The target is a DUF1367 family protein from Gammaproteobacteria: MAELVLLKGLSGLVPYNPESEEIIKNLKLGAIIQAKFNQPRNPQFHRKFMALLNLAFDHFEPKPIVYNEVAIVPEKNFEEFRRWVTIRAGFFDFIGYPNGTYRARAKSISFANMDEQEFSHLYSKAIDVLLEDVLNDYETYDQVESTVNKIIGFA

The starting design is a minibinder of 82 residues: SKEEESLKVLKRLEKAVKELQNNPNPSREEVKDVLYETSYAMDDVEEYLIPADGKPKVSEEFAAKALKKLQKLKNILKEMLQ

Folding the sequences together gives this model.
Amino acid sequence: MAELVLLKGLSGLVPYNPESEEIIKNLKLGAIIQAKFNQPRNPQFHRKFMALLNLAFDHFEPKPIVYNEVAIVPEKNFEEFRRWVTIRAGFFDFIGYPNGTYRARAKSISFANMDEQEFSHLYSKAIDVLLEDVLNDYETYDQVESTVNKIIGFA
Amino acid sequence: SKEEESLKVLKRLEKAVKELQNNPNPSREEVKDVLYETSYAMDDVEEYLIPADGKPKVSEEFAAKALKKLQKLKNILKEMLQ
């Protein structure tokens, strides 16, 4: 069964391709249609987010800590860093423990779990987080955007 | 390789879901934890396919197959939570 693909036009949703146009044509005049919609994820925007995270990931080194009276340099891990940014950007769930403490658990950013509108919001918040906590050499949102655009290369 | 890493995770998740399906009274918290791990595996495969440097770490064929299997696991887990 073919899916209906729509384009948001000035006057409403219209069929985007010939298959969708035919499906709509075959509906009876006055029919009531129940539908659910999503904005498909853009792979290039996903790549842009990965470039942003990689820029920030390369921009810091963990400071040494003391554990059981031993100095240790913590590892950094890209996937854990991505989750940390996602949490700091506000995209998390609370996980509670029996003693009344809690932690944040990052939401998934998978195409299956987050639509393009949600992802766009995450991206914007992530830049704010990174400017505050990681990208100390940058002053503005636009400086970060410009650098990321150069990294993904319009080549 | 990232394909080998992803396969290890996928097999572990398939086993975990099968064990939950065989449990007459699965813990709601355990089901949610496996659902989160399944979603994170999707995140990782998508990162490997479309990385920052534009040089995929997994093939399109592998990623499609892996994501299809992960989606099936996700559907099973969500049904358990209804």

The site spans a target strand region carrying D93, R105 and A106, a loop running from S108 to N113, and helices that present M50, F78, E79, R82 and R83. The binder lays its second helix across these features, and the loop that follows reaches target P43, H46 and R47. Every structure and outcome here is computed, and none has been confirmed by experiment.

## Mutant 1: position 39

Changing S to Y at position 39 gives a mutant predicted to bind far more loosely than the running best, here the starting design. The binder's serine hydrogen bonds to target N113 and, through its backbone, to target S108. The mutant cannot be placed reliably, which suggests that a ring is too bulky this close to the target loop.

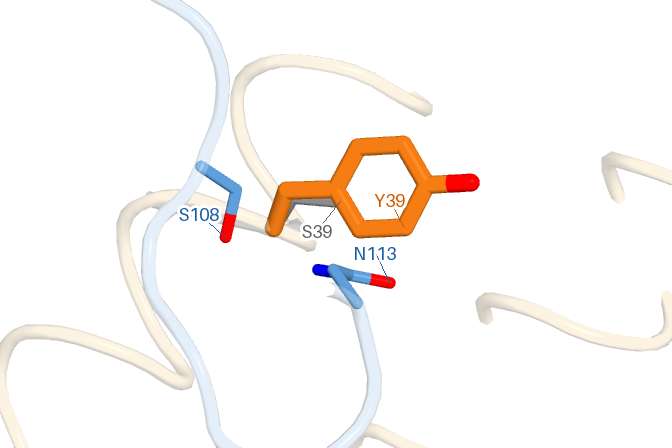
S to Y at position 39, overlaid on the earlier pose, with the old side chain gray, the new one orange and target S108 and N113 blue. In every panel, a dashed line is a polar contact in that particular model; the text goes by what most predictions agree on, which may be fewer bonds.

## Mutant 2: position 48

The mutant with Y to R at position 48 shows essentially unchanged predicted binding. Either side chain only grazes target E79, so the added positive charge forms no salt bridge. The tyrosine stays.

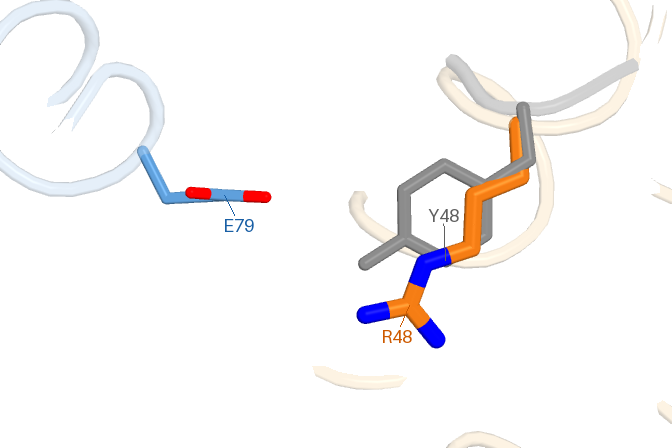
Y to R at position 48, beside target E79.

## Mutant 3: position 43

With D to E at position 43, modelled binding comes out weaker than for the running best. The binder's aspartate nestles against the target loop, hydrogen bonding to S108 and to the backbone of I109 and S110. Glutamate keeps the charge but yields no dependable pose, perhaps because its extra methylene carries the carboxylate past these partners.

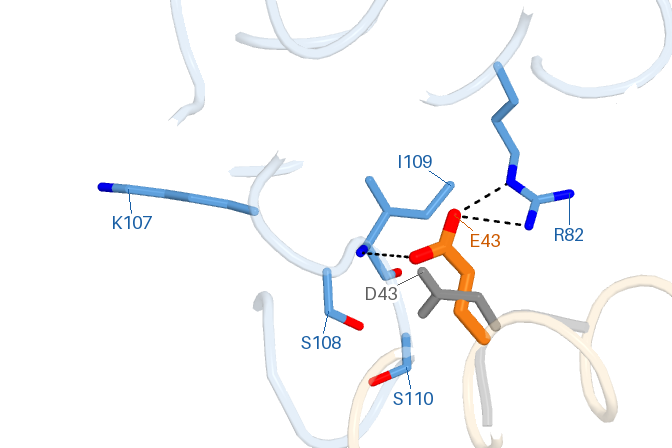
D to E at position 43, with target R82 and K107 through S110.

## Mutant 4: position 36

Y to K at position 36, compared with the running best, is predicted to reduce affinity. The tyrosine lies against target D93 and R105 and hydrogen bonds to the former. Lysine could in principle pair with that aspartate, but the mutant's placement is uncertain. Losing the ring and bringing positive charge near the arginine may both contribute.

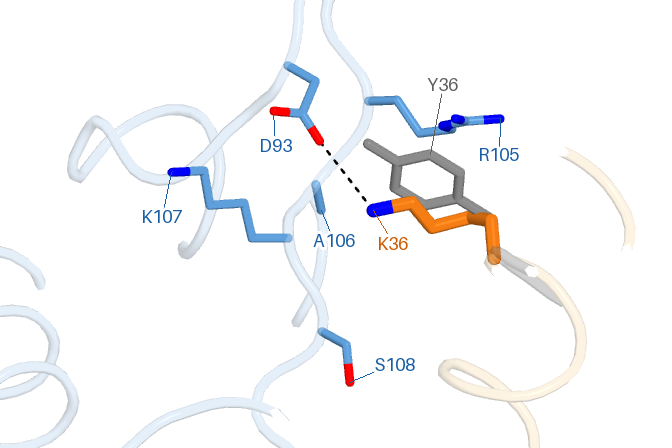
Y to K at position 36, with target D93 and R105 through S108.

## Mutant 5: position 52

Against the target, the mutant with A to M at position 52 is computed to perform worse than the running best. This alanine, in the binder's loop, rests on target M50 and N54. No clear binding arrangement emerges with methionine, possibly because a space that suits a methyl group cannot take a long chain.

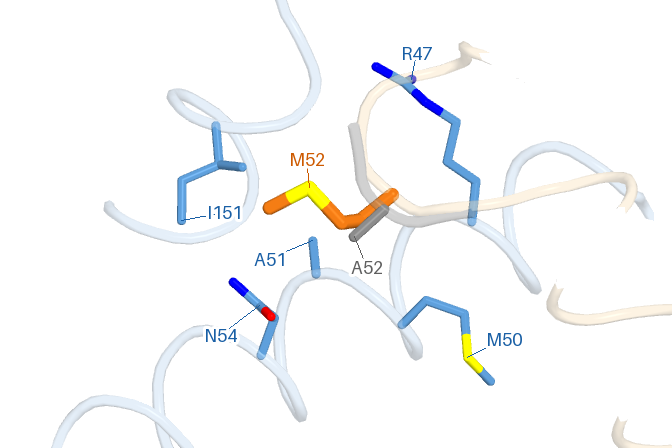
A to M at position 52, among target R47, M50, A51, N54 and I151.

## Mutant 6: position 43

Changing D to M at position 43 is expected to make binding far looser. Methionine cannot reproduce the aspartate's hydrogen bonds to target S108, I109 and S110, and the complex is left poorly defined. Nonpolar bulk seems a poor substitute for a carboxylate at this loop.

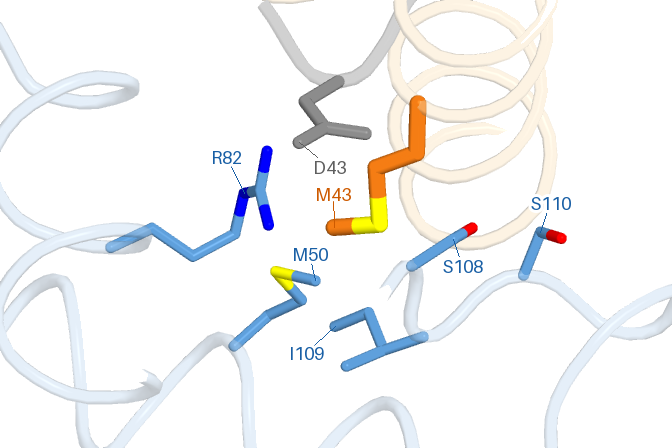
D to M at position 43, with target M50, R82 and S108 through S110.

## Mutant 7: position 50

The mutant with I to Y at position 50 shows greatly improved predicted binding. Isoleucine, in the binder's loop, touches target P43, H46 and R47. Tyrosine keeps the proline contact and reaches target F111, although binder E46 loses its hydrogen bond to target S110. Aromatic rings pack well against both proline and phenylalanine, so spanning the two plausibly explains the gain. This mutant becomes the running best.

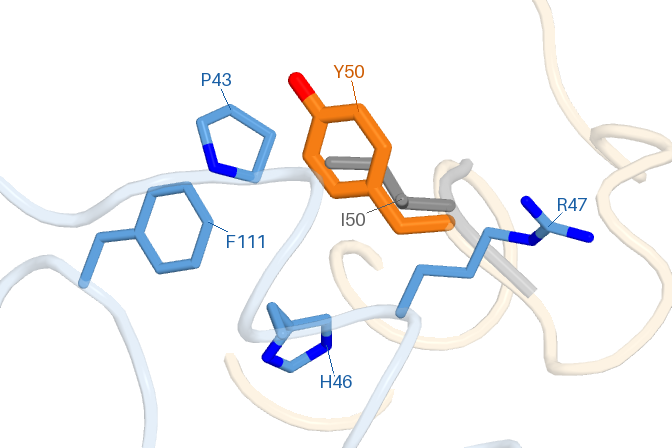
I to Y at position 50, with target P43, H46, R47 and F111.

## Mutant 8: position 16

With A to E at position 16, computed binding comes out stronger than for the running best. The position lies in the binder's first helix, and neither residue makes lasting contact with the target, so the contacts do not explain the gain. The change is carried forward alongside binder Y50.

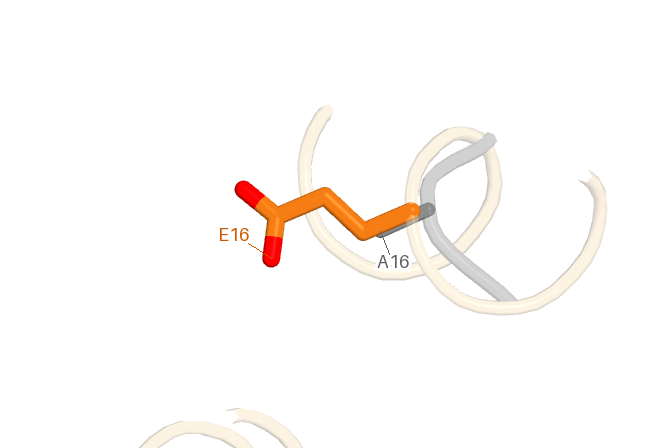
A to E at position 16, with no target residue near enough to draw.

## Mutant 9: position 43

D to K at position 43 is predicted to reduce affinity sharply. The aspartate accepts hydrogen bonds from the target loop at S108 through S110, whereas lysine's ammonium group can only donate them. The mutant has no trustworthy pose, consistent with a site that needs a short acceptor.

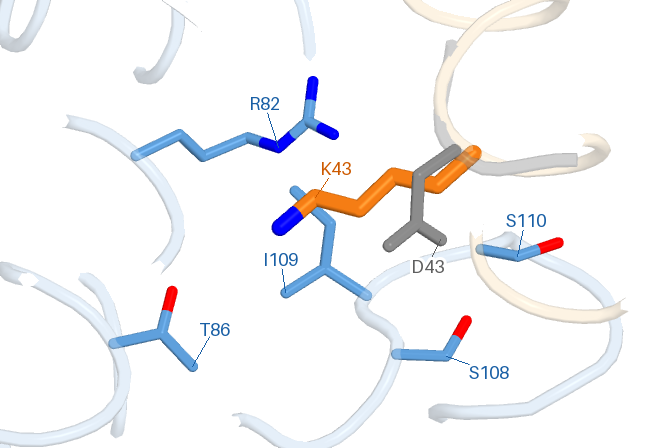
D to K at position 43, overlaid on the earlier pose, with target R82, T86 and S108 through S110.

## Mutant 10: position 40

Against the target, the mutant with Y to F at position 40 is modelled as performing far worse than the running best. Tyrosine leans on target R83 and hydrogen bonds to the backbone of target A106. Phenylalanine touches target R83 and A106 through S108 but lacks the hydroxyl. Binder Y36 takes over the backbone bond and gives up its hold on target D93. Broader packing apparently cannot compensate for this disturbed polar network.

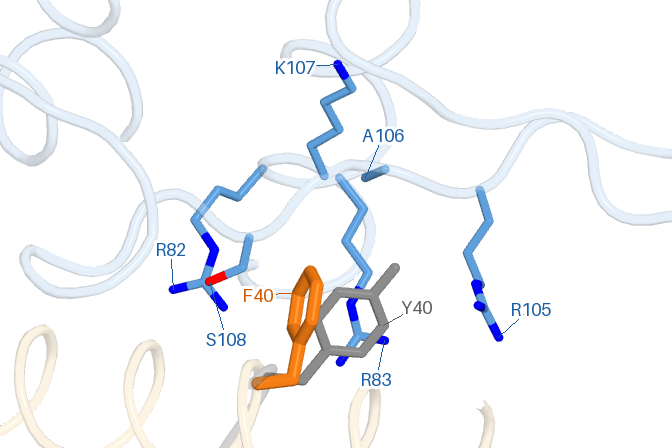
Y to F at position 40, with target R82, R83 and R105 through S108.

## Mutant 11: position 44

Changing D to Q at position 44 gives far looser predicted binding. The aspartate forms a salt bridge with target R82 despite lying near the negative charge of target E79. Glutamine merely brushes that glutamate. Binder E47 also loses its bridge to target R82, while binder D43 gains one. The original attraction seems worth more than relief from the neighboring repulsion.

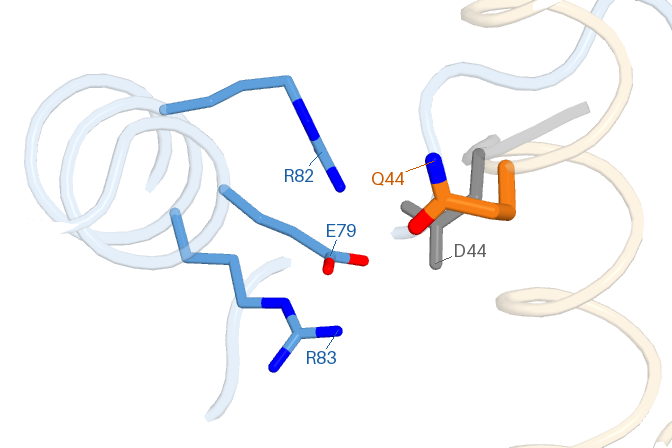
D to Q at position 44, with target E79, R82 and R83.

## Mutant 12: position 74

The mutant with K to Y at position 74 shows about the same modelled binding as the running best. From the binder's third helix, lysine hydrogen bonds to target N113 and the backbone of target A112. Tyrosine bonds to the asparagine and lies against it, while binder S39 loses its own bond there. The exchanges appear to cancel, and lysine is retained.

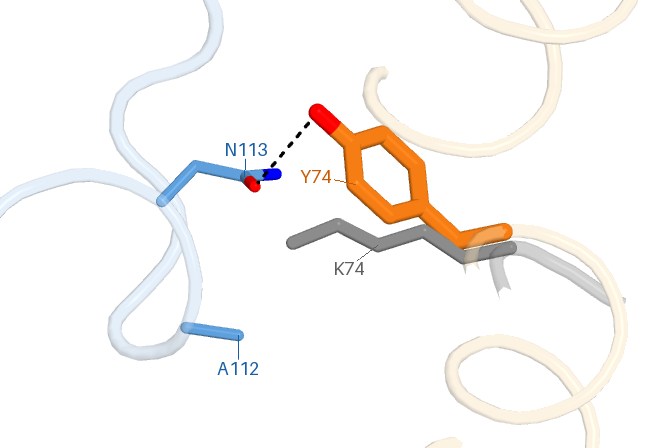
K to Y at position 74, beside target A112 and N113.

## Mutant 13: position 54

With G to L at position 54, predicted binding comes out far weaker. Glycine hardly meets target R47, whereas leucine settles against it, but binder A52 loses contact with target N54. Glycine permits backbone shapes that other residues resist, so the new contact may come at the price of a distorted binder loop.

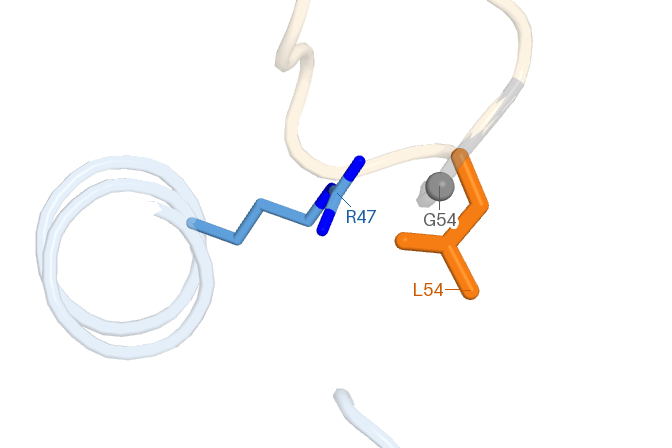
G to L at position 54, beside target R47.

## Mutant 14: position 46

E to R at position 46 is predicted to reduce affinity greatly. In the running best, the glutamate lies along target S110 and F111, hydrogen bonding to the serine and to the phenylalanine's backbone. Arginine leaves the binder without a settled placement, probably because a longer, positive donor cannot replace an acceptor at this loop.

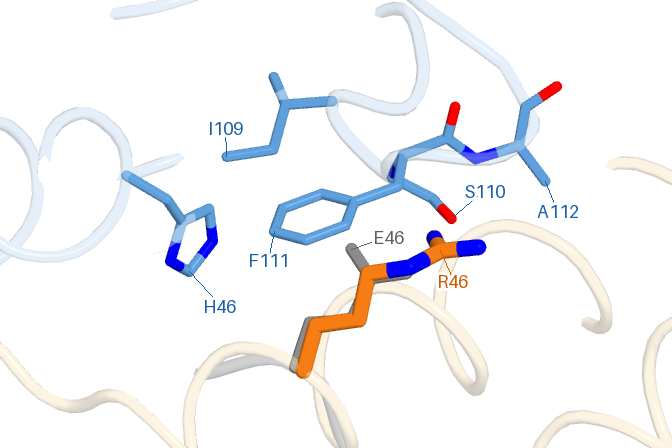
E to R at position 46, overlaid on the earlier pose, with target H46 and I109 through A112.

## Mutant 15: position 65

Against the target, the mutant with K to Y at position 65 is computed to perform on par with the running best. Neither side chain engages the target consistently from this part of the binder's third helix. The change is not kept.

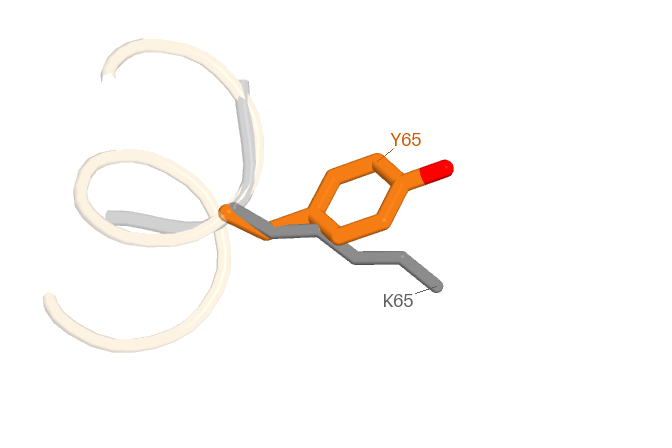
K to Y at position 65, with no target residue close enough to show.

## Mutant 16: position 47

Changing E to Q at position 47 is predicted to make binding tighter. The glutamate sits on target M50 and F78 and forms a salt bridge with target R82, but it also presses against the like charge of target E79. Glutamine keeps the nonpolar contacts and hydrogen bonds to both charged residues, while binder D43 gains a salt bridge to the arginine. An amide both donates and accepts, which likely suits this mixed patch. The mutant becomes the running best.

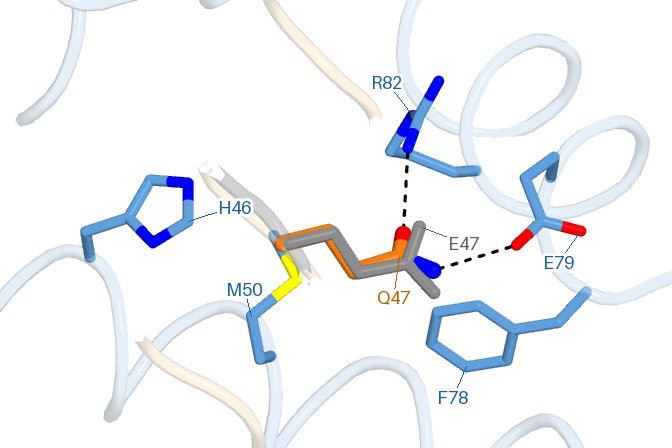
E to Q at position 47, with target H46, M50, F78, E79 and R82.

## Mutant 17: position 48

The mutant with Y to F at position 48 shows no appreciable difference in computed binding. Both rings only skim target E79. Together with the arginine result, this suggests a peripheral position that contributes little, and tyrosine remains.

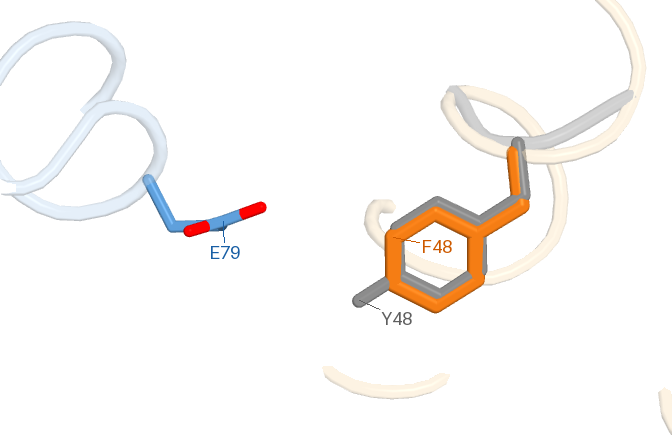
Y to F at position 48, beside target E79.

## Mutant 18: position 40

With Y to K at position 40, modelled binding comes out far weaker than for the running best. Lysine still touches target R83, but brings a like charge to it and loses the backbone bond to target A106. The links from binder D33 to target R105, binder Y36 to target D93 and binder D43 to target R82 also break. As with phenylalanine, the missing hydroxyl may be part of the cost.

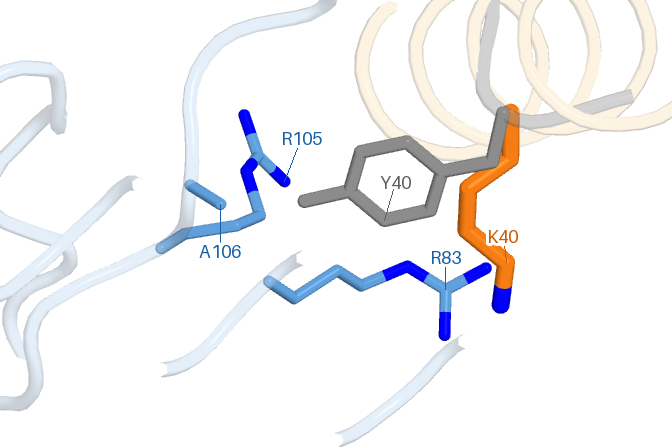
Y to K at position 40, with target R83, R105 and A106.

## The resulting design

The best design overall carries I to Y at position 50, A to E at position 16 and E to Q at position 47, and is predicted to bind far better than the start: SKEEESLKVLKRLEKEVKELQNNPNPSREEVKDVLYETSYAMDDVEQYLYPADGKPKVSEEFAAKALKKLQKLKNILKEMLQ

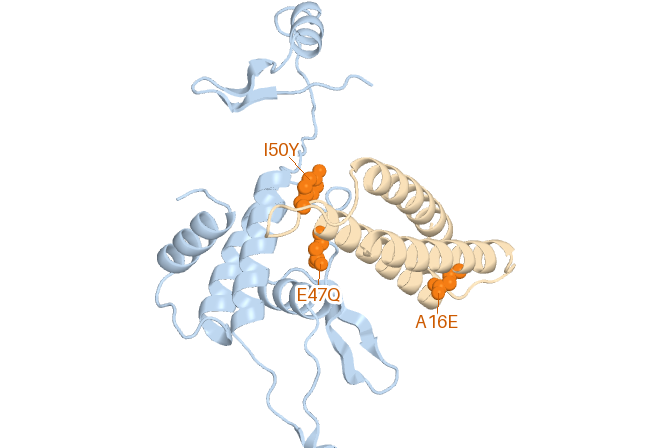
The final complex, with the target pale blue, the binder pale orange and the side chains that differ from the start as orange spheres.

The predictions favor a binder helix that offers carboxylates to the target loop from S108 to F111. Binder D43 appears to need both its length and its chemistry, and binder E46 continues the hydrogen bonding along that loop. Toward the target strands, tyrosines are favored at binder positions 36 and 40, each supplying a ring and a hydroxyl. Opposite target E79 and R82, the preferred binder pairing is a charged aspartate at 44 and a neutral amide at 47. At binder position 50, a tyrosine that spans target P43 and F111 gives the largest predicted gain.

The predictions also favor keeping binder positions 39, 52 and 54 small, and they prefer glutamate at 16 for reasons the contacts do not reveal. Binder positions 48, 65 and 74 tolerate the changes tried without benefiting. What the predictions disfavor is bulk at the small positions, positive charge at 36, 40, 43 or 46, and trading the hydrogen bonds at 40 or 43 for nonpolar surface.